Target: energy-coupling factor transport system ATP-binding protein, from Staphylococcaceae (possibly one domain of it): MILLKNISYKYSQSSRYALNHISIDFKKSEFVSIIGHNGSGKSTLVKIIMGILTPTEGEVYIDGEKVTEENYQTIRDKFSIVFQNPDNQFVGATVEDDVAFGLENRGVPHETMKEKVELALKEVGMWEFRTHEPHRLSGGQKQRVAIAGALVTNPDVLIMDESTSMLDPIGRRDILSLLKEIHKKRDTTIIYITHDLTEIEDSDYAYVMNKGEIASEGKVYEIYEDTDVLKESNLVLPFNIELSEALMQGEYMSYEELVKRL
Starting binder, a nanobody: QVQLVESGGGLVQPGGSLRLSCVASGFTVSDYTMNWFRQAPGKEREFVAGVTRGFGNTYYADSVKGRFTVSRDDAKNTVYLQMNSLKPEDTGVYYCKRRYGSSGPPLWGQGTQVTVSS

This is the structural model for those sequences.
């Protein structure tokens, strides 16, 4: 799907590389998480994936085609992104107008647009709010609308760029549950960007970034077992993992499994 | 038989170089994340460097970044640690580790001694 081969990137005003020899293969229809603190290179990586930045070294391939300055605009059409601040993403006067905006830019016929908007809003549970203006919505509701607007074009890849970081804990859990349900029903690849290890539990695969390098990668249970590397990356272990280490000498258990044993 | 055998340790002066080897038997090294750890006398084991499965992304502890290079030779089923600009603080037993995964528990080598002293 998306192949990054030996990607390095250095901003013109910096002596340090923001990305340093990163190789990643994002598979089709996977839910992939990227974890790291601010300054880890997560934002630069997203810009490289989307073709906004040209790598200093290395190459990007999308569906086997090398990304170049000549084709990256066409390649961007395969992607949708949901950003961190829900208040900054709304462009429509109402919920339904905002979701329709992406389709209007693609020349979709009016009757098809209405059908796609309805389906997208129902998928995120915001259909009954379709005529509401942005100021009447919670931050979590605004992010649900942003997800609908991102999905209405049926993208190959959905990028969630720290999209829950400004939500309260209940709102974050609700959005993660929604993404899990969307992923079950669609072939869309999801790339979920976060700094919080508690948010990756349902991912198919994960990458831990620190200082422009891939510190760890694997299935979620492999990431959680990599405790020395996580400590080196200054990441906080989820409570259920800390408790599992005390009880089971390093065997990973979910919160549900752990509760059953207690 | 599944095992890891480290070699290449020894006595070296400050500022010198050593290249450690970790030869894997009984499994394909590129299917696993492989890490180097070290342990000085009386201290806890600490992470040094690693190379991820597949593509071989590399990661280094701050204390060795810029001086050490980890690499993997898939044809020889071997992981290397090139250590340059060695300091007395780098003294310890260096262990190669295969990370825990679906194919079984973590696998450790027996270690190789590195001593940096005048």
């Amino acid at each position: 799907m998306i192949l990054l081969k030996n990607i390095s990137y250095k901003y013109s005003q910096s002596s340090r590389y923001a990305l340093n020899h990163i190789s990643i293969d994002f598979k089709k229809s996977e839910f992939v998480s990227i974890i790291g603190h601010n300054g880890s290179g997560k934002s630069t990586l997203v810009k490289i994936i989307m073709g906004i930045l040209t790598p200093t070294e290395g190459e990007v391939y999308i569906d086997g085609e090398k990304v170049t300055e000549e084709n990256y605009q066409t390649i961007r059409d395969k992607f949708s992104i949901v950003f961190q601040n829900p208040d900054n993403q709304f462009v429509g006067a109402t919920v339904e107008d905002d979701v329709a905006f992406g389709l209007e830019n693609r020349g979709v016929p009016h009757e098809t647009m209405k059908e796609k908007v309805e389906l997208a809003l129902k998928e995120v549970g915001m259909w009954e709010f379709r005529t509401h203006e942005p100021h009447r919505l919670s931050g979590g509701q605004k992010q649900r609308v942003a997800i609908a607007g991102a999905l209405v074009t049926n993208p190959d890849v959905l990028i969630m760029d720290e999209s829950t970081s400004m939500l309260d804990p209940i709102g974050r859990r609700d959005i993660l549950s929604l993404l899990k349900e969307i992923h079950k029903k669609r072939d869309t690849t999801i790339i979920y960007i976060t700094h919080d290890l508690t948010e990756i539990e349902d991912s198919d695969y994960a990458y831990v970034m620190n200082k422009g390098e891939i510190a760890s990668e694997g299935k979620v249970y492999e990431i959680y077992e990599d405790t020395d590397v996580l400590k080196e990356s200054n990441l906080v272990l989820p409570f259920n993992i800390e408790l599992s280490e005390a009880l089971m000498q390093g065997e990973y258990m979910s919160y549900e499994e752990l509760v059953k044993r207690l | 038989q599944v095992q890891l055998v480290e070699s290449g340790g020894g006595l070296v002066q400050p500022g010198g170089s050593l290249r450690l080897s970790c030869v894997a038997s009984g499994f394909t090294v590129s299917d696993y994340t492989m890490n180097w750890f070290r342990q000085a006398p009386g201290k806890e084991r600490e992470f040094v460097a690693g190379v991820t499965r597949g593509f071989g992304n590399t990661y280094y502890a701050d204390s060795v970044k810029g001086r050490f290079t980890v690499s993997r030779d898939d044809a020889k089923n071997t992981v290397y640690l090139q250590m340059n600009s060695l300091k007395p603080e780098d003294t310890g037993v260096y262990y190669c580790k295969r990370r825990y995964g679906s194919s079984g528990p973590p696998l450790w080598g027996q270690g190789t001694q590195v001593t940096v002293s005048s």

Every structure and outcome below is computed, and no effect described here has been tested at the bench. Residues are numbered sequentially along each chain as shown.

## Variant 1: CDR2, position 57

True or false: the substitution Asn57 to Asp is predicted to make the nanobody a weaker binder of the target.

Prediction: True, and by a large margin; the starting design remains the running best. Asn57 hydrogen-bonds to the backbone of the target's Ser23 and to Glu217, and packs against Ser23 and Ile214. With Asp57 the model settles on no reliable placement, so there are no new contacts to read. A likely contributor is the new negative charge, introduced where the target already has the acidic Glu217.

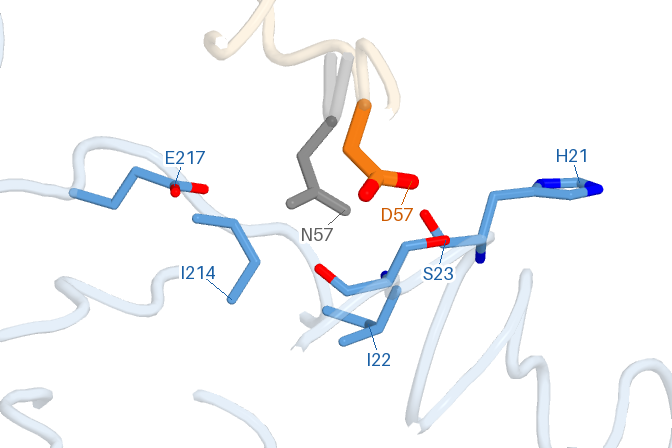
Close-up of Asn57 to Asp, the variant laid onto the earlier design's pose, with the old side chain gray, the new one orange and target residues including Ser23, Ile214 and Glu217 blue. The close-ups each come from a single predicted structure, whose polar contacts are dashed; the description keeps to bonds found in a majority of the models.

## Variant 2: CDR1, position 35

Say we engineer Asn35 to Arg into the running best. Is the predicted result a gain, a loss, or no real change in binding?

Prediction: A gain, so Arg35 is carried forward. Asn35 makes only slight contact with the target's Asp226 and Val229. Arg35 forms a salt bridge with Asp226, hydrogen-bonds to the backbone of Ala215 and packs against Val229. The binder's Asp62 also packs on the target's Lys211, while Tyr100 gives up its packing on Tyr221. The gain plausibly comes from placing a positive charge beside an acidic residue.

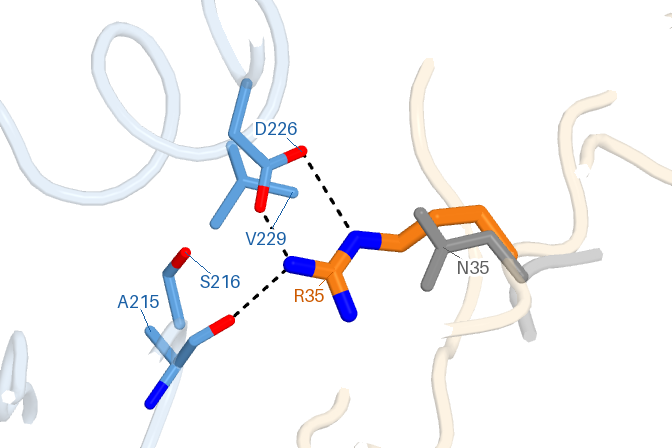
Close-up of Asn35 to Arg, with the target's Ala215, Ser216, Asp226 and Val229.

## Variant 3: CDR2, position 55

Would the Phe55 to Leu variant be predicted to engage the target better than the running best?

Prediction: No; neither is expected to bind better, and the running best stays. Phe55 packs against the target's Leu3, Ser23, Ile24 and Asp25, whereas Leu55 reaches only Ser23 and Ile24. Elsewhere, the backbone of Ser102 gains a hydrogen bond to Tyr221, and Phe37 loses its packing on Asp228. Leu is smaller but still hydrophobic, which may be enough here.

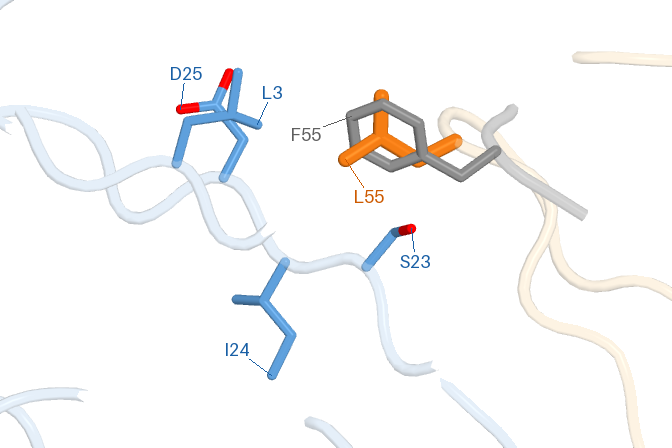
Close-up of Phe55 to Leu, with the target's Leu3, Ser23, Ile24 and Asp25.

## Variant 4: CDR2, position 59

How should the Tyr59 to Asn variant be ranked against the running best in predicted binding?

Prediction: Above it, so Asn59 is carried forward. This is surprising from the local contacts. Tyr59 hydrogen-bonds to the target's Asn210 and Ser233 and packs on five residues; Asn59 packs only on Glu213 and Ala215. Asn57 also loses its hydrogen bond to Glu217. In exchange, Arg35 trades its packing on Val229 for packing and a salt bridge with Asp228. That extra charge pairing may help, but the contacts do not fully explain the gain.

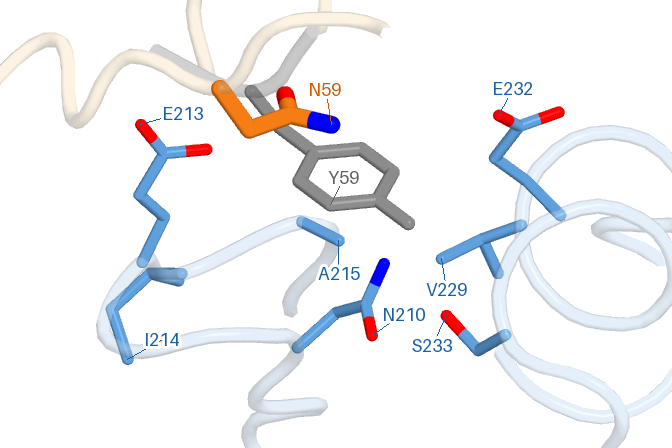
Close-up of Tyr59 to Asn, with target residues including Asn210, Glu213, Ala215 and Ser233.

## Variant 5: CDR2, position 52

Is the substitution Thr52 to Phe predicted to compromise recognition of the target?

Prediction: Yes, severely; the running best is unchanged. Thr52 hydrogen-bonds to the target's Glu217 and packs on it. Phe52 packs more widely, on Ala215, Ser216 and Glu217, but has no hydrogen bond to offer. Arg35 loses its contacts with Asp228 and with the backbone of Ala215, and new hydrogen bonds from Asn57, Asn59 and Arg99 do not make up for it. The bulk of Phe is probably poorly suited to this spot.

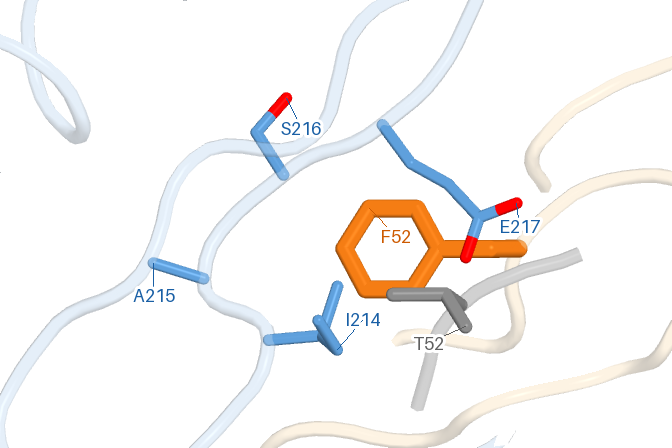
Close-up of Thr52 to Phe, with the target's Ile214, Ala215, Ser216 and Glu217.

## Variant 6: CDR2, position 59

True or false: Asn59 to Ile is predicted to make the running best a weaker binder.

Prediction: True, much weaker, so Asn59 stays. The residue's own contacts do not reveal why: Asn59 and Ile59 both pack on the target's Glu213 and Ala215. The differences lie elsewhere. Arg35 shifts from Asp228 to Val229, losing a salt bridge, and Asn57 no longer packs on Ser23. Phe47 gains packing on Val229, while the binder's Asp62 sits near the like-charged Glu232. The lost salt bridge may matter most.

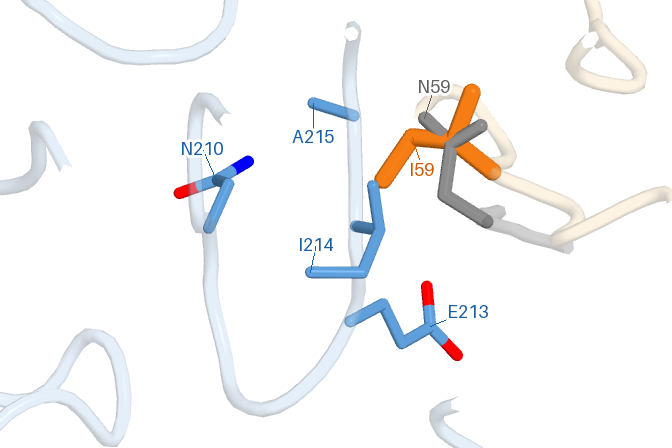
Close-up of Asn59 to Ile, with the target's Asn210, Glu213, Ile214 and Ala215.

## Variant 7: CDR3, position 97

Say we engineer Lys97 to Ile into the running best. Would the model predict a gain, a loss, or no real change in binding?

Prediction: A loss, and a large one; Lys97 stays. Lys97 forms a salt bridge with the target's Asp228, and Ile97 has no steady contact with the target. Arg35 loses its own pairing with Asp228 too, and Thr52 swaps its hydrogen bond to Glu217 for packing on Ile214. Arg99 gains a hydrogen bond to the backbone of Glu225. The likely reason is that an uncharged side chain leaves the acidic Asp228 unpaired.

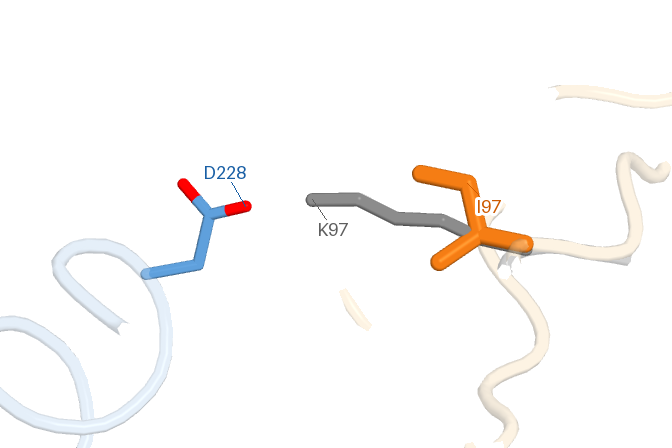
Close-up of Lys97 to Ile, with the target's Asp228.

## Variant 8: CDR2, position 55

Would the Phe55 to Gly variant be preferred over the running best for predicted binding to the target?

Prediction: No, the running best is expected to bind far better. Phe55 packs on the target's Leu3, Ser23, Ile24 and Asp25; Gly55 leaves that patch and merely grazes Glu217. Arg53 and Arg99 also lose hydrogen bonds to Tyr205 and Ser216. Small gains by Thr52, Asn57 and Ser102 do not compensate. Since Leu55 roughly holds its own, the problem is probably the missing hydrophobic side chain rather than the loss of aromaticity.

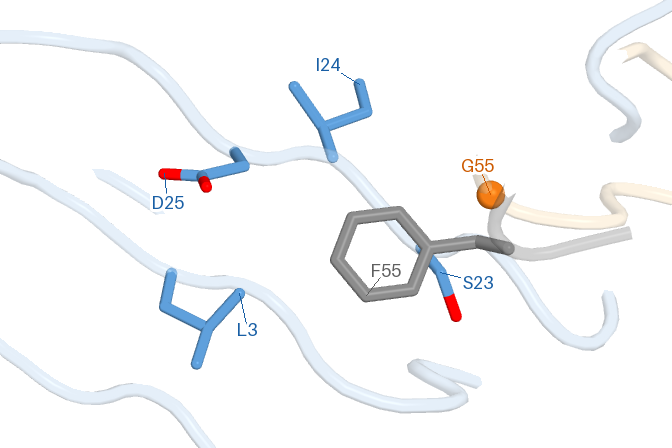
Close-up of Phe55 to Gly, with the target's Leu3, Ser23, Ile24 and Asp25.

## Variant 9: CDR2, position 53

How should the Arg53 to Asp variant rank against the running best in predicted binding?

Prediction: Below it, so Arg53 stays. Arg53 forms a salt bridge with the target's Glu222, hydrogen-bonds to Tyr205 and packs on Glu217. Asp53 has none of these and lies close to Glu217, where like charges should repel. Arg35 also gives up its contacts with Asp228 for packing on Val229, and Phe37 stops packing on Asp228.

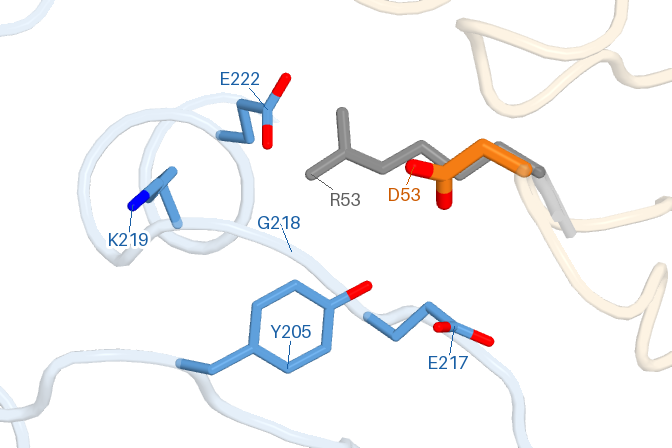
Close-up of Arg53 to Asp, with target residues including Tyr205, Glu217 and Glu222.

## Variant 10: CDR3, position 102

Is Ser102 to Tyr predicted to compromise recognition of the target?

Prediction: No, recognition is essentially unaffected, and the running best keeps Ser102. Ser102 has little contact with the target's Tyr221, while Tyr102 packs on it. The binder's Glu44 also gains a salt bridge with Lys231. These additions bring no clear predicted benefit, and the contacts do not say why.

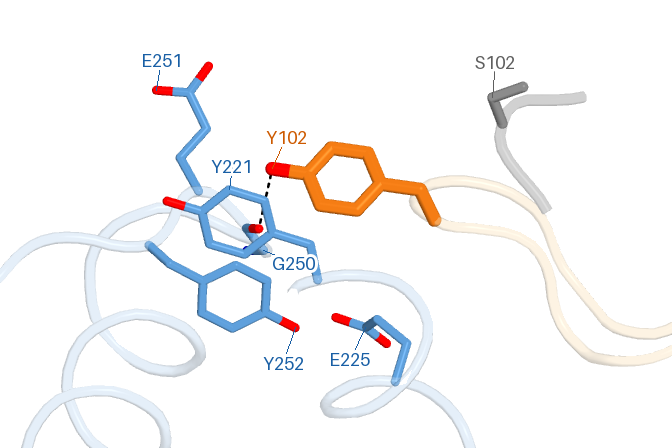
Close-up of Ser102 to Tyr, the old binder laid onto the new pose, with target residues including Tyr221 and Glu225.

## Variant 11: CDR2, position 53

True or false: Arg53 to Lys is predicted to make the running best a weaker binder.

Prediction: False; predicted binding barely shifts, and Arg53 is retained. Lys53 keeps the salt bridge with the target's Glu222 and the packing on Glu217, losing only the hydrogen bond to Tyr205. Set beside the Asp53 result, this suggests that positive charge is what counts most here.

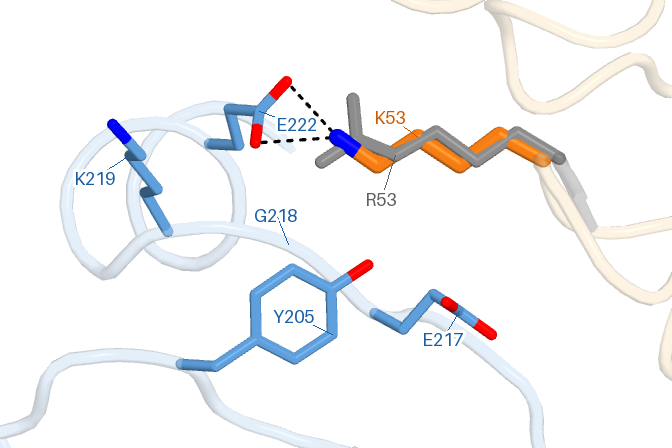
Close-up of Arg53 to Lys, with target residues including Tyr205, Glu217 and Glu222.

## Variant 12: CDR3, position 101

Say we engineer Gly101 to Ser into the running best. Gain, loss, or no real change in predicted binding?

Prediction: A gain, so Ser101 is carried forward. Neither Gly101 nor Ser101 does more than brush the target's Glu222. The new contacts belong to the neighbors: Tyr100 packs on Glu222, and Ser102 packs on Tyr221 while its backbone hydrogen-bonds to Glu222. The benefit may therefore be indirect, though the contacts do not show how the added side chain brings it about.

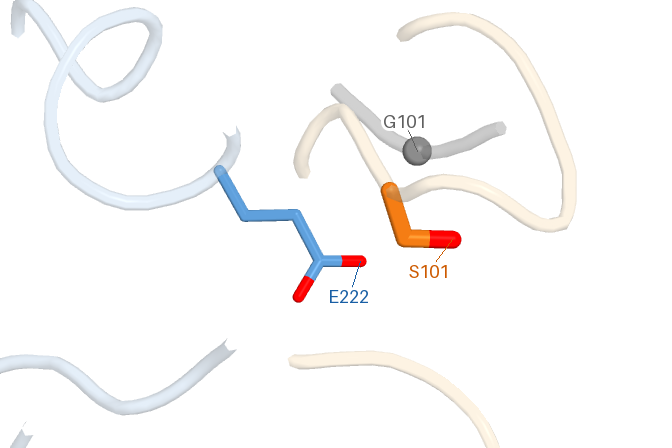
Close-up of Gly101 to Ser, with the target's Glu222.

## Variant 13: CDR1, position 35

Would the Arg35 to Tyr variant be preferred over the running best for predicted binding to the target?

Prediction: No, the running best is expected to bind better. Arg35 forms salt bridges with the target's Asp226 and Asp228 and hydrogen-bonds to the backbone of Ala215. Tyr35 hydrogen-bonds to Asp226 and packs on it and Val229, but it carries no positive charge to pair with the two acids. Lys97 also loses its salt bridge with Asp228, and Arg53 its packing on Glu217, while Phe47 gains packing on Val229.

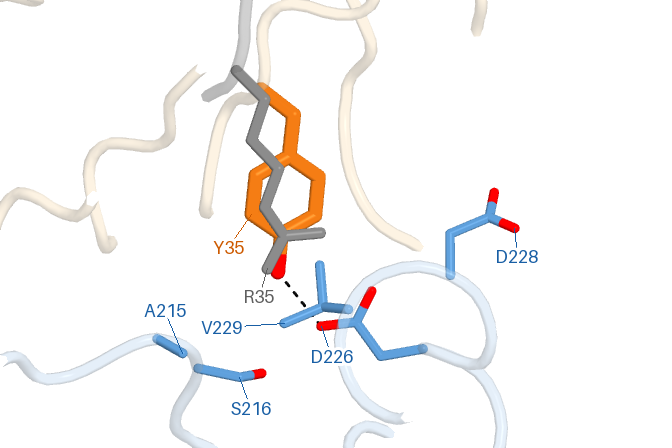
Close-up of Arg35 to Tyr, with target residues including Ala215, Asp226, Asp228 and Val229.

## Variant 14: CDR1, position 35

How should the Arg35 to Gly variant be ranked against the running best in predicted binding?

Prediction: Below it. Gly35 makes no steady contact with the target, so both salt bridges and the hydrogen bond to the backbone of Ala215 vanish. Thr52, Arg53 and Arg99 lose hydrogen bonds to Glu217, Tyr205 and Ser216, with only some packing on Ile214 and Val229 gained. Losing the charged side chain is the simplest explanation.

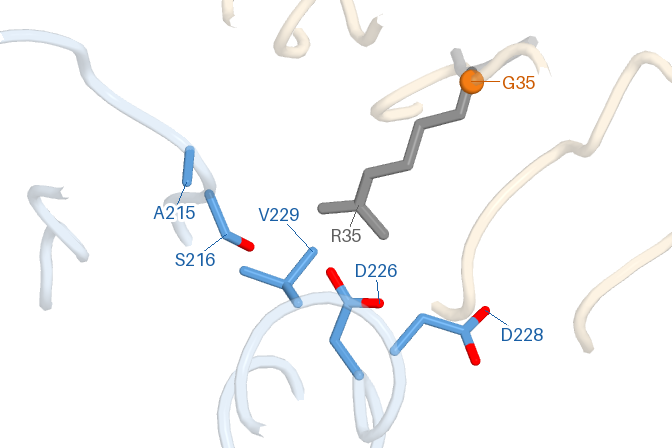
Close-up of Arg35 to Gly, with target residues including Ala215, Asp226, Asp228 and Val229.

## Variant 15: CDR2, position 57

Does Asn57 to Ser compromise predicted recognition of the target?

Prediction: Yes, badly, and Asn57 stays. Ser57 keeps the hydrogen bond to the backbone of the target's Ser23 and the packing on Ile214, but loses the packing on Ser23. Phe47, Phe55 and Ser102 each lose a packing contact as well. Added charge cannot be the cause this time; the smaller side chain may simply fill the site less well.

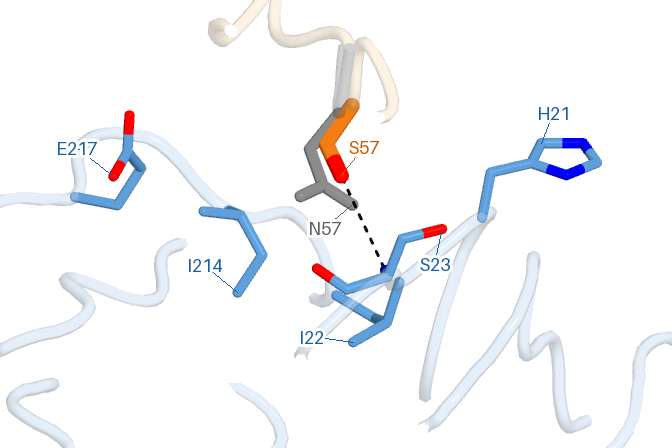
Close-up of Asn57 to Ser, with target residues including Ser23, Ile214 and Glu217.

## Variant 16: CDR1, position 35

True or false: Arg35 to Asn, which restores the starting residue, is predicted to make the running best a weaker binder.

Prediction: True, much weaker, so Arg35 stays. Asn35 only skims the target's Val229, and the salt bridges with Asp226 and Asp228 are gone. Arg53 loses its hydrogen bond to Tyr205, and Arg99 its hydrogen bond to the backbone of Glu217 and its salt bridge with Glu222. As with Tyr35 and Gly35, the missing positive charge is the likely common thread.

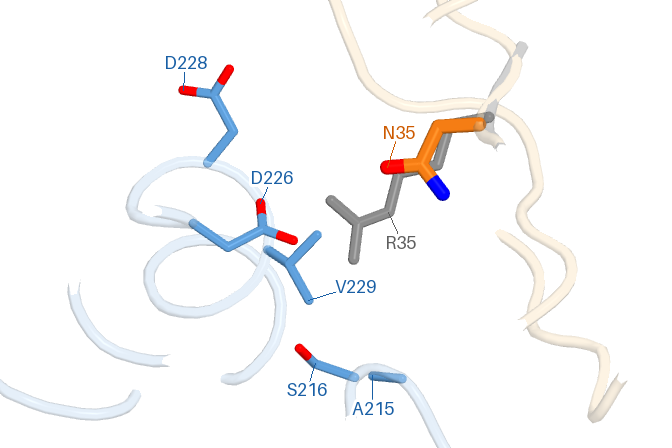
Close-up of Arg35 to Asn, with target residues including Ala215, Asp226, Asp228 and Val229.

## The overall best

The last running best is the overall best: the starting nanobody with Asn35 to Arg, Tyr59 to Asn and Gly101 to Ser. It is predicted to bind far better than the start.

Final binder: QVQLVESGGGLVQPGGSLRLSCVASGFTVSDYTMRWFRQAPGKEREFVAGVTRGFGNTNYADSVKGRFTVSRDDAKNTVYLQMNSLKPEDTGVYYCKRRYSSSGPPLWGQGTQVTVSS

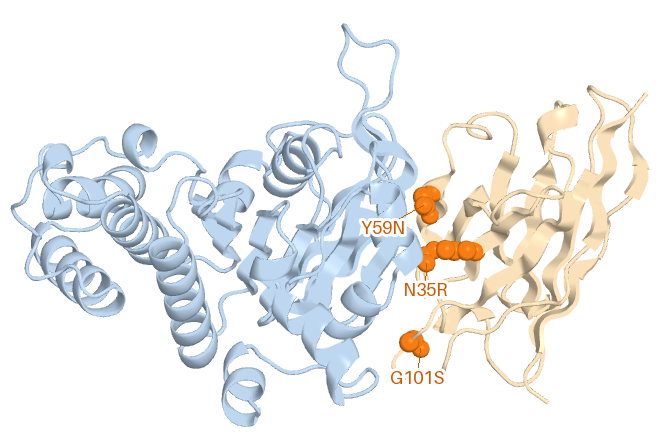
The whole final complex, with the target pale blue, the binder pale orange and the side chains that differ from the start shown as orange spheres.

## What this target wants from a binder

The predictions favor positive charge facing the target's acidic surface. Arg35 pairs with Asp226 and Asp228, and Tyr, Gly and Asn all fare worse there. Lys97 also serves Asp228, and Ile is a poor replacement. Position 53 accepts Arg or Lys opposite Glu222, but not Asp. Arg99 contacts Glu222 and Asp226 in the final model, though no substitution tests it.

Position 55 needs a hydrophobic side chain against Ser23 and Ile24: Phe and Leu perform alike, and Gly fails. Position 57 favors Asn over both Asp and Ser, and position 52 favors the small, polar Thr over Phe. Position 59 favors Asn over Tyr or Ile, for reasons the contacts leave unclear. Ser101 is preferred to Gly, perhaps through its neighbors, while position 102 tolerates Ser or Tyr.

The predictions advise against acidic side chains near Glu217, against removing the basic residues that face Asp226 and Asp228, and against assuming that more packing means better binding: Phe52 packs more widely than Thr52 and is still predicted to do far worse.